# Side-chain swaps in a minibinder for Immunity protein 30

The target is Immunity protein 30 from Lachnospiraceae, possibly one domain of it.

Target sequence: MKYYKELTAAIISEDFYLTDEIISKIKTEDDSIEYVTMILTFMENNPDIDYGMPGPIVHYVEKYYQSGYEQLLHESVIRKPTVHTLWMFNRVINGSDKPEKEKYLSSLKEISNNIGNVGVIHI

Starting binder: MTPLERAARELAEFLAEGHARGLDVDSINPSPEEKARAREEAAREAKRRLRRLYRRLLREVRAAR

The predicted pose of the binder on its target:
């Protein structure tokens, strides 16, 4: 990935204009689903960065909708859910047909039960 | 449970309860018909609630670092 370090540095800086510039270079010169995998892994490990609403990174990975993005995102939120990737997952859920939507909603319920929900036993 | 995990759990619970389910205002693939129906007050309210929750949770996550 030619732009890995440049992209991650821009994301950390929370400079959405710079990030979008680098994304434009990626789209022209090095466009690959490898960047989608890398971005999702980066979000898992950096859950406290402001990526935007939705921001340039989300716009880029969503280009791979119906080309592998939804599967990668689904795996990511199961592996390590974050506020931002759950928000992205909700967008996929809302855009999905009924069989897939039911699958994703079931996973979402499972995820919500597993995050820190190890049974706070109330009085 | 860390503040990060608590924020993620709260969002997942909100989404799983269907507050944003079936609303086309925040969808990766909205149809023209779904866009028209999303003007319903319930859809607008759900969108506002999700945005407020997301911004609040993000502020809490940032404050915890």
């Amino acid at each position: 990935m030619k732009y890995y370090k440049e992209l991650t540095a821009a994301i950390i800086s929370e400079d959405f204009y710079l990030t979008d510039e680098i994304i434009s270079k990626i789209k022209t010169e090095d466009d690959s689903i490898e960047y989608v995998t890398m971005i999702l892994t980066f979000m898992e490990n950096n859950p406290d960065i402001d990526y935007g609403m939705p921001g340039p990174i989300v716009h880029y990975v969503e280009k791979y909708y119906q080309s592998g993005y939804e599967q990668l995102l689904h795996e990511s939120v199961i592996r390590k859910p974050t506020v931002h990737t759950l928000w992205m997952f909700n967008r996929v859920i809302n855009g999905s047909d009924k069989p897939e939507k039911e699958k994703y909603l079931s996973s979402l319920k499972e995820i919500s039960n597993n995050i820190g929900n190890v049974g706070v036993i109330h009085i | 449970m860390t503040p990060l995990e608590r924020a993620a759990r709260e969002l997942a619970e909100f989404l799983a309860e269907g507050h944003a389910r079936g609303l086309d205002v925040d969808s990766i693939n909205p149809s023209p018909e779904e866009k028209a129906r999303a003007r319903e007050e319930a859809a607008r309210e759900a969108k506002r609630r999700l945005r407020r929750l997301y911004r609040r949770l993000l502020r809490e996550v940032r404050a915890a670092r």

All structures and binding outcomes here are computed, and none has been checked by experiment.

1. What happens when the binder has leucine in place of Ala12, in its first helix, and histidine in place of loop residue Leu23? Prediction: The variant underperforms the starting design in silico. Neither is placed reliably on the target, so contacts cannot explain why.

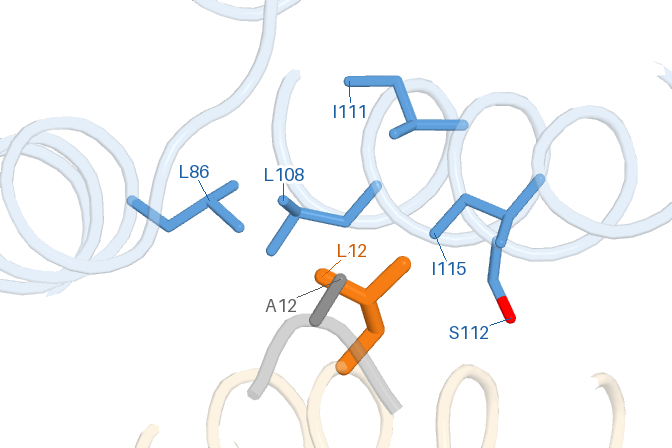
Leucine in place of Ala12, with the old side chain gray, the new one orange, and target residues including Leu86, Leu108 and Ile111 blue. Each close-up shows one of several predicted models, with close polar atoms joined by dashes; some don't hold up in repeat predictions, and the text doesn't count them.

2. How does the binder fare with phenylalanine in place of both Leu50 and Tyr54 and isoleucine in place of Arg55, all in the third helix, plus lysine in place of terminal Arg65? Prediction: It comes out behind the start. The helix sheds a hydroxyl and a positive charge, and its position on the target remains uncertain.

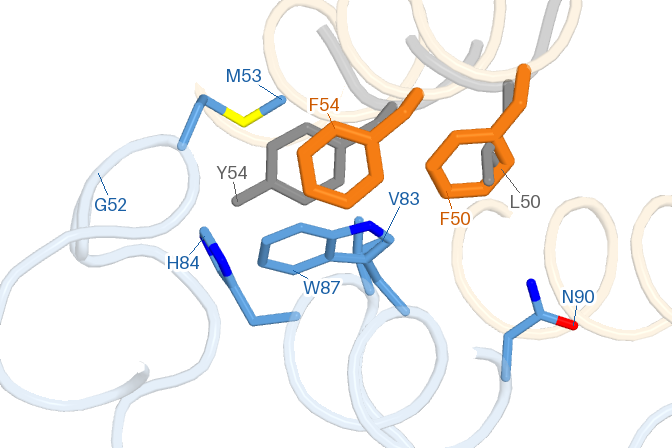
Phenylalanine in place of Leu50 and Tyr54, with target residues including Met53, His84 and Trp87.

3. What if the binder's first helix takes phenylalanine in place of Ala7, asparagine in place of Ala20 and glutamine in place of Arg21, with threonine in place of loop residue Leu23? Prediction: This variant probably underperforms the start. It adds an aromatic ring and neutral polar groups, but yields no dependable interface to interpret.

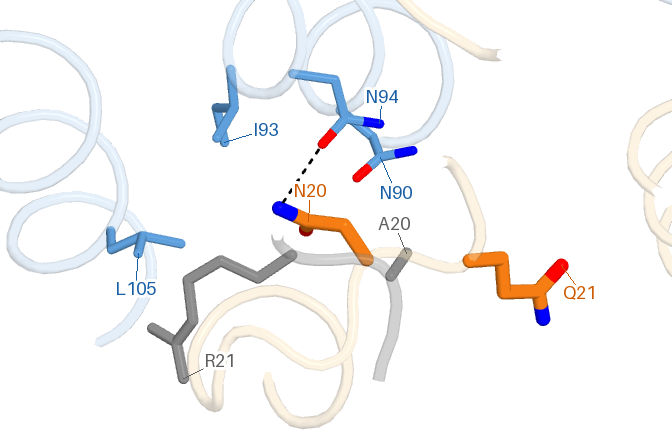
Asparagine in place of Ala20 and glutamine in place of Arg21, with the target's Asn90, Ile93, Asn94 and Leu105.

4. What follows from serine in place of Glu5, glutamine in place of Ala12 and methionine in place of Leu15 in the binder's first helix, plus arginine in place of Leu50 in its third? Prediction: The combination comes out behind the start. No single swap can be blamed, and the binding geometry is unresolved.

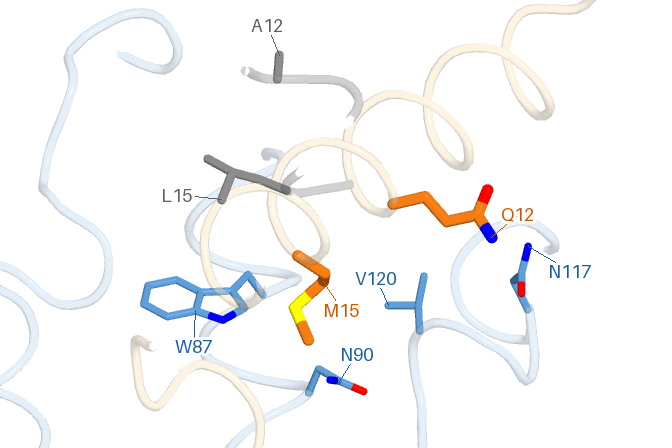
Methionine in place of Leu15 and glutamine in place of Ala12, overlaid with target residues including Trp87 and Asn90.

5. How do arginine in place of Glu5 and lysine in place of Leu15 affect the binder? Prediction: Together they underperform the start in silico. Both make the first helix more positive, but the model cannot say where those charges would meet the target.

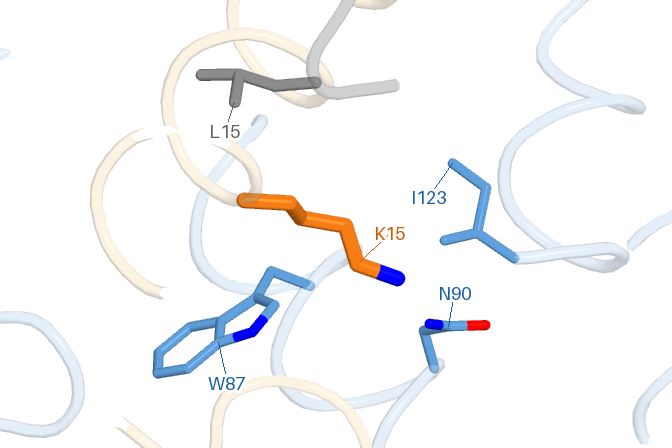
Lysine in place of Leu15, overlaid with the target's Trp87, Asn90 and Ile123.

6. What about valine in place of Leu4, glutamate in place of Ala7 and phenylalanine in place of Arg21 in the binder's first helix, with glutamine in place of loop residue Ile28? Prediction: This set comes out behind the start, with no trustworthy contacts to account for it.

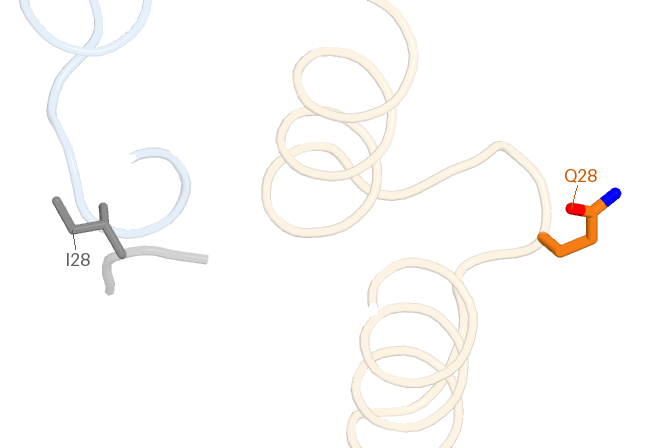
An overlay of glutamine in place of Ile28, with no target residue near enough to draw.

7. What if lysine in place of the binder's Leu15 is paired with leucine in place of Val61, in the third helix? Prediction: The pair underperforms the start. Every variant replacing Leu15 has trailed, suggesting that leucine is useful there, though each carries other swaps and none docks convincingly.

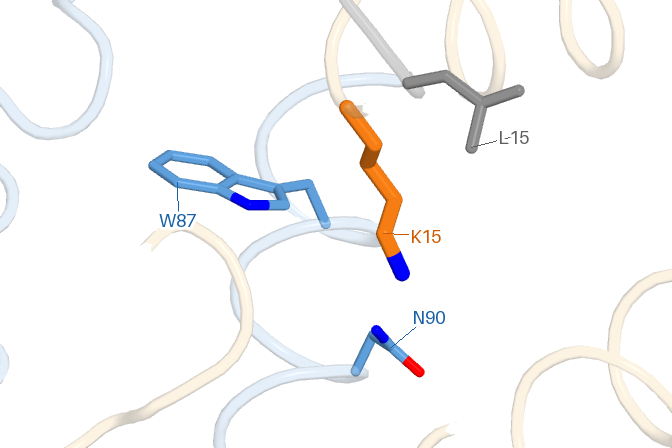
Lysine in place of Leu15, overlaid with the target's Trp87 and Asn90.

8. How does the binder respond to histidine in place of Arg9 and glycine in place of Ala12? Prediction: It comes out behind the start. Glycine may loosen the first helix, but without a settled complex that is only an inference from general chemistry.

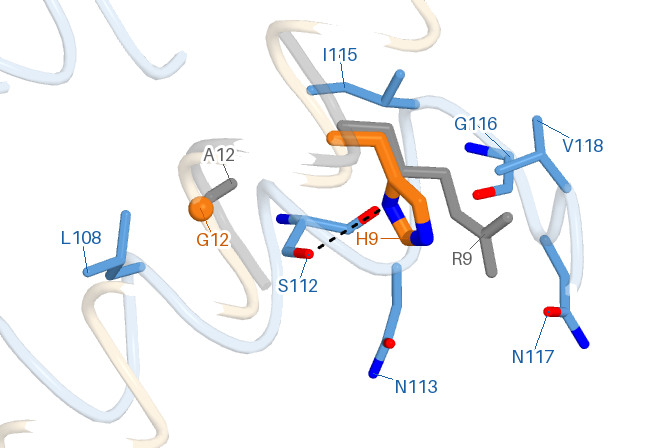
Histidine in place of Arg9 and glycine in place of Ala12, with target residues including Leu108, Ser112 and Ile115.

9. What comes of phenylalanine in place of Leu11, serine in place of Ala20 and isoleucine in place of Arg62 in the binder's helices, plus threonine in place of loop residue Ser27? Prediction: The variant is about level with the start and is not kept. Its placement is too uncertain to interpret.

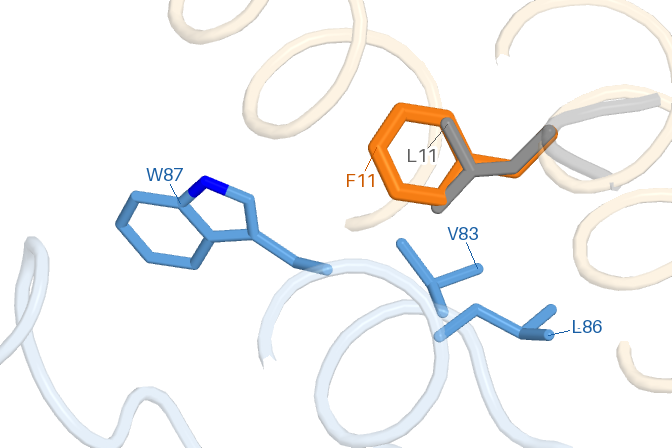
Phenylalanine in place of Leu11, with the target's Val83, Leu86 and Trp87.

10. What if the binder's third helix carries histidine in place of Arg51 and glycine in place of Tyr54? Prediction: Little changes in silico, and the start remains the best design so far. Losing an aromatic ring may cost little because there is no well-defined interface to disrupt.

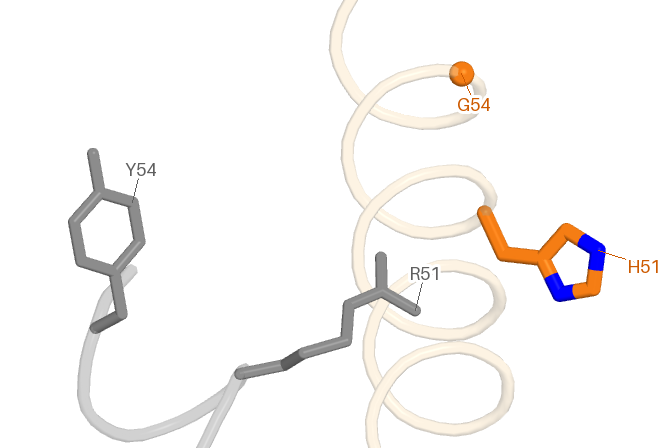
An overlay of glycine in place of Tyr54 and histidine in place of Arg51, with no target residue in drawing range.

11. How does isoleucine in place of both Glu13 and Arg21 affect the binder? Prediction: The variant underperforms the start. Two charged residues in the first helix become hydrophobic, but no reliable contacts connect that change to the outcome.

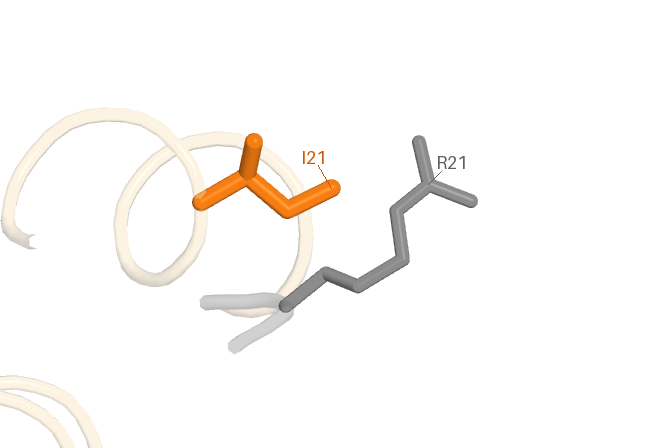
An overlay of isoleucine in place of Arg21, with no target residue close enough to show.

12. What happens to the binder with phenylalanine in place of Leu15, tyrosine in place of both Ala20 and Leu23, and aspartate in place of Leu58? Prediction: It comes out behind the start. The first helix and following loop gain rings and the third helix gains a charge, but their target partners are unclear.

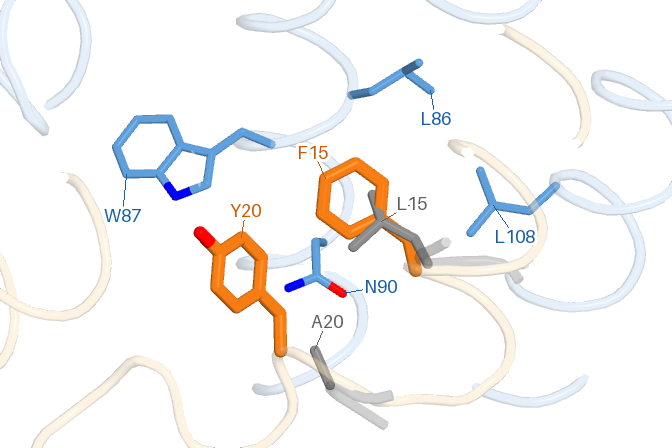
Phenylalanine in place of Leu15 and tyrosine in place of Ala20, with the target's Leu86, Trp87, Asn90 and Leu108.

13. What about arginine in place of Leu4 and leucine in place of Ala16, both in the binder's first helix? Prediction: This variant comes out far ahead of the start and becomes the best design so far. The binder now has a well-defined position on the target. Its Arg4 rests against the target's Pro47 and Lys80 and hydrogen-bonds to the backbone of Pro81. Its Leu16 meets the target's Leu108 and Lys109.

Arginine offers both a long stem for packing and a tip that donates hydrogen bonds, while leucine can reach nonpolar surface that alanine cannot. The two may anchor the helix at separate points, but neither swap is tested alone. Both carry forward.

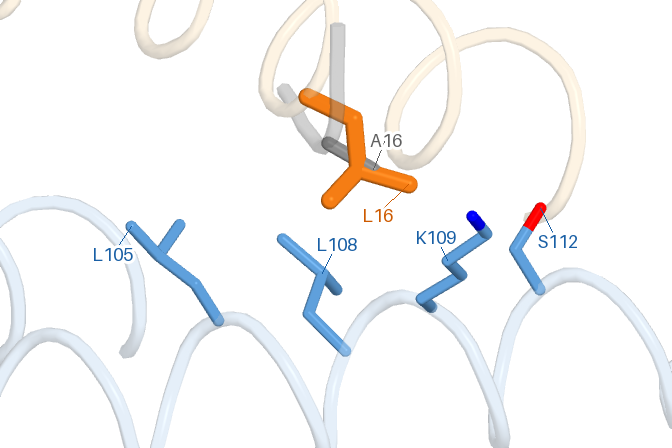
Leucine in place of Ala16, with the target's Leu105, Leu108, Lys109 and Ser112.

14. What if that binder takes phenylalanine in place of Leu11 and isoleucine in place of Ala12 in the first helix, serine in place of loop residue Glu40, and tyrosine in place of Ala46 in the third helix? Prediction: It outperforms the best design so far, and all four swaps are kept. Where Ala12 touched only the target's Ser112, Ile12 also reaches Leu86, Leu108 and Ile111. Phe11 retains leucine's target partners, Val83, Leu86 and Trp87. Binder positions 40 and 46 make no lasting target contact before or after.

Fuller hydrophobic packing plausibly explains the gain, although no swap is isolated and other contacts shift. The binder's Met1 gains the target's Ile115, its Ala8 moves from target Thr82 to Pro81, and its Arg4 now has the like charge of target Lys80 close by. A hydrogen bond from binder His19 to target Asn94 disappears, as does a salt bridge from binder Asp24 to target Lys101.

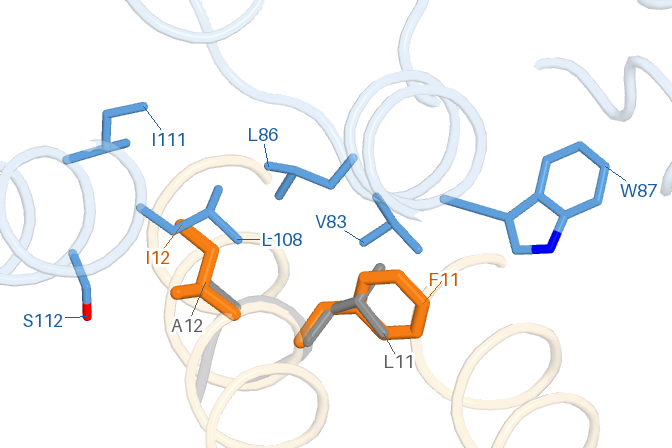
Isoleucine in place of Ala12 and phenylalanine in place of Leu11, with target residues including Leu86, Trp87, Leu108 and Ile111.

15. How does the binder fare with phenylalanine in place of first-helix His19 and lysine in place of terminal Arg65? Prediction: It roughly ties the best design so far, and neither swap is kept. His19 hydrogen-bonds to the target's Asn90 and lies against Ile93 and Leu105. Phenylalanine loses that bond but touches all three plus Asn94, so packing may compensate. Lys65 preserves the salt bridge to the target's Asp48, suggesting that either positive side chain serves.

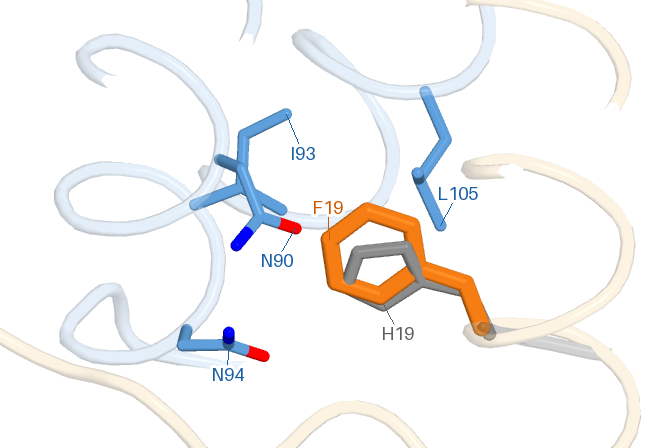
Phenylalanine in place of His19, with the target's Asn90, Ile93, Asn94 and Leu105.

16. What follows from glutamate in place of Arg9 in the binder's first helix and glutamine in place of Tyr54 in its third? Prediction: The result is about even with the best design so far, which stays unchanged. Position 9 touches the target's Ile115 with either charge. Gln54 keeps the target's Met53 and Trp87 but loses tyrosine's contacts with Val83 and His84, including the hydrogen bond to His84. The binder's Arg51 also loses its hydrogen bond to the backbone of target Met53, while its Arg62 gains packing against target Asp48. The contacts do not fully explain why these losses cost so little.

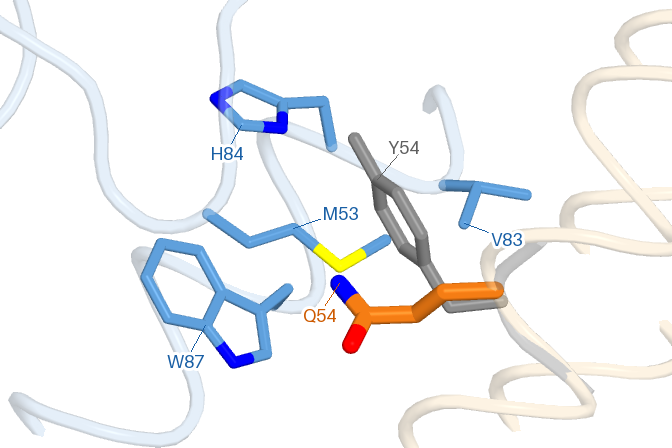
Glutamine in place of Tyr54, with the target's Met53, Val83, His84 and Trp87.

The best design overall is variant 14, which comes out far ahead of the start in the prediction. Its new residues are Arg4, Phe11, Ile12, Leu16, Ser40 and Tyr46.

Final binder: MTPRERAAREFIEFLLEGHARGLDVDSINPSPEEKARARSEAAREYKRRLRRLYRRLLREVRAAR

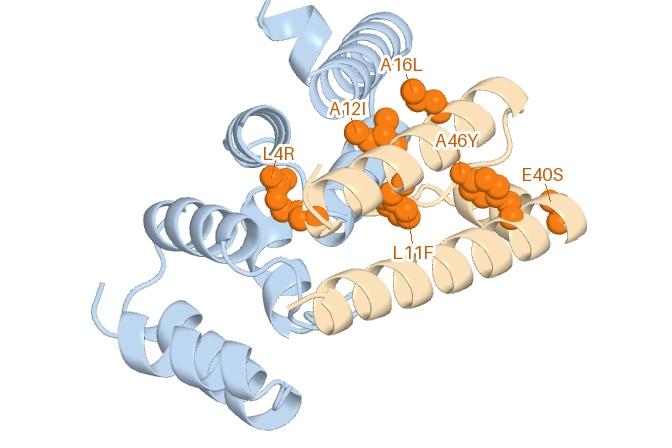
The final complex, with the target pale blue, the binder pale orange, and side chains that differ from the start as orange spheres.

The predictions favor a first helix with a substantial hydrophobic face. Binder Phe11 covers the target's Val83, Leu86 and Trp87, while binder Ile12 and Leu16 supply branched side chains around target Leu108. At binder position 4, they favor a long hydrogen-bond donor that reaches the backbone of target Pro81. These preferences come from combined swaps, and a larger hydrophobic residue at position 12 does not suffice in variant 1.

Inherited residues complete the modeled interface. In the binder's loop, Asp24 hydrogen-bonds to target Asn90 and Asn94, Asp26 pairs with target Arg91, and Ile28 nestles against target Tyr65 and Tyr69. Toward the binder's end, nonpolar Leu57, Leu58 and Val61 add packing, while Arg62 and Arg65 form salt bridges with target Glu14 and Asp48, respectively. Binder positions 9, 19, 54 and 65 appear to tolerate the paired swaps tried on this interface.

The predictions give reason to be wary of replacing binder Leu15, which rests against target Asn90, or of putting glycine or glutamine at binder position 12, though those cautions rest on multiple-swap variants with uncertain placement.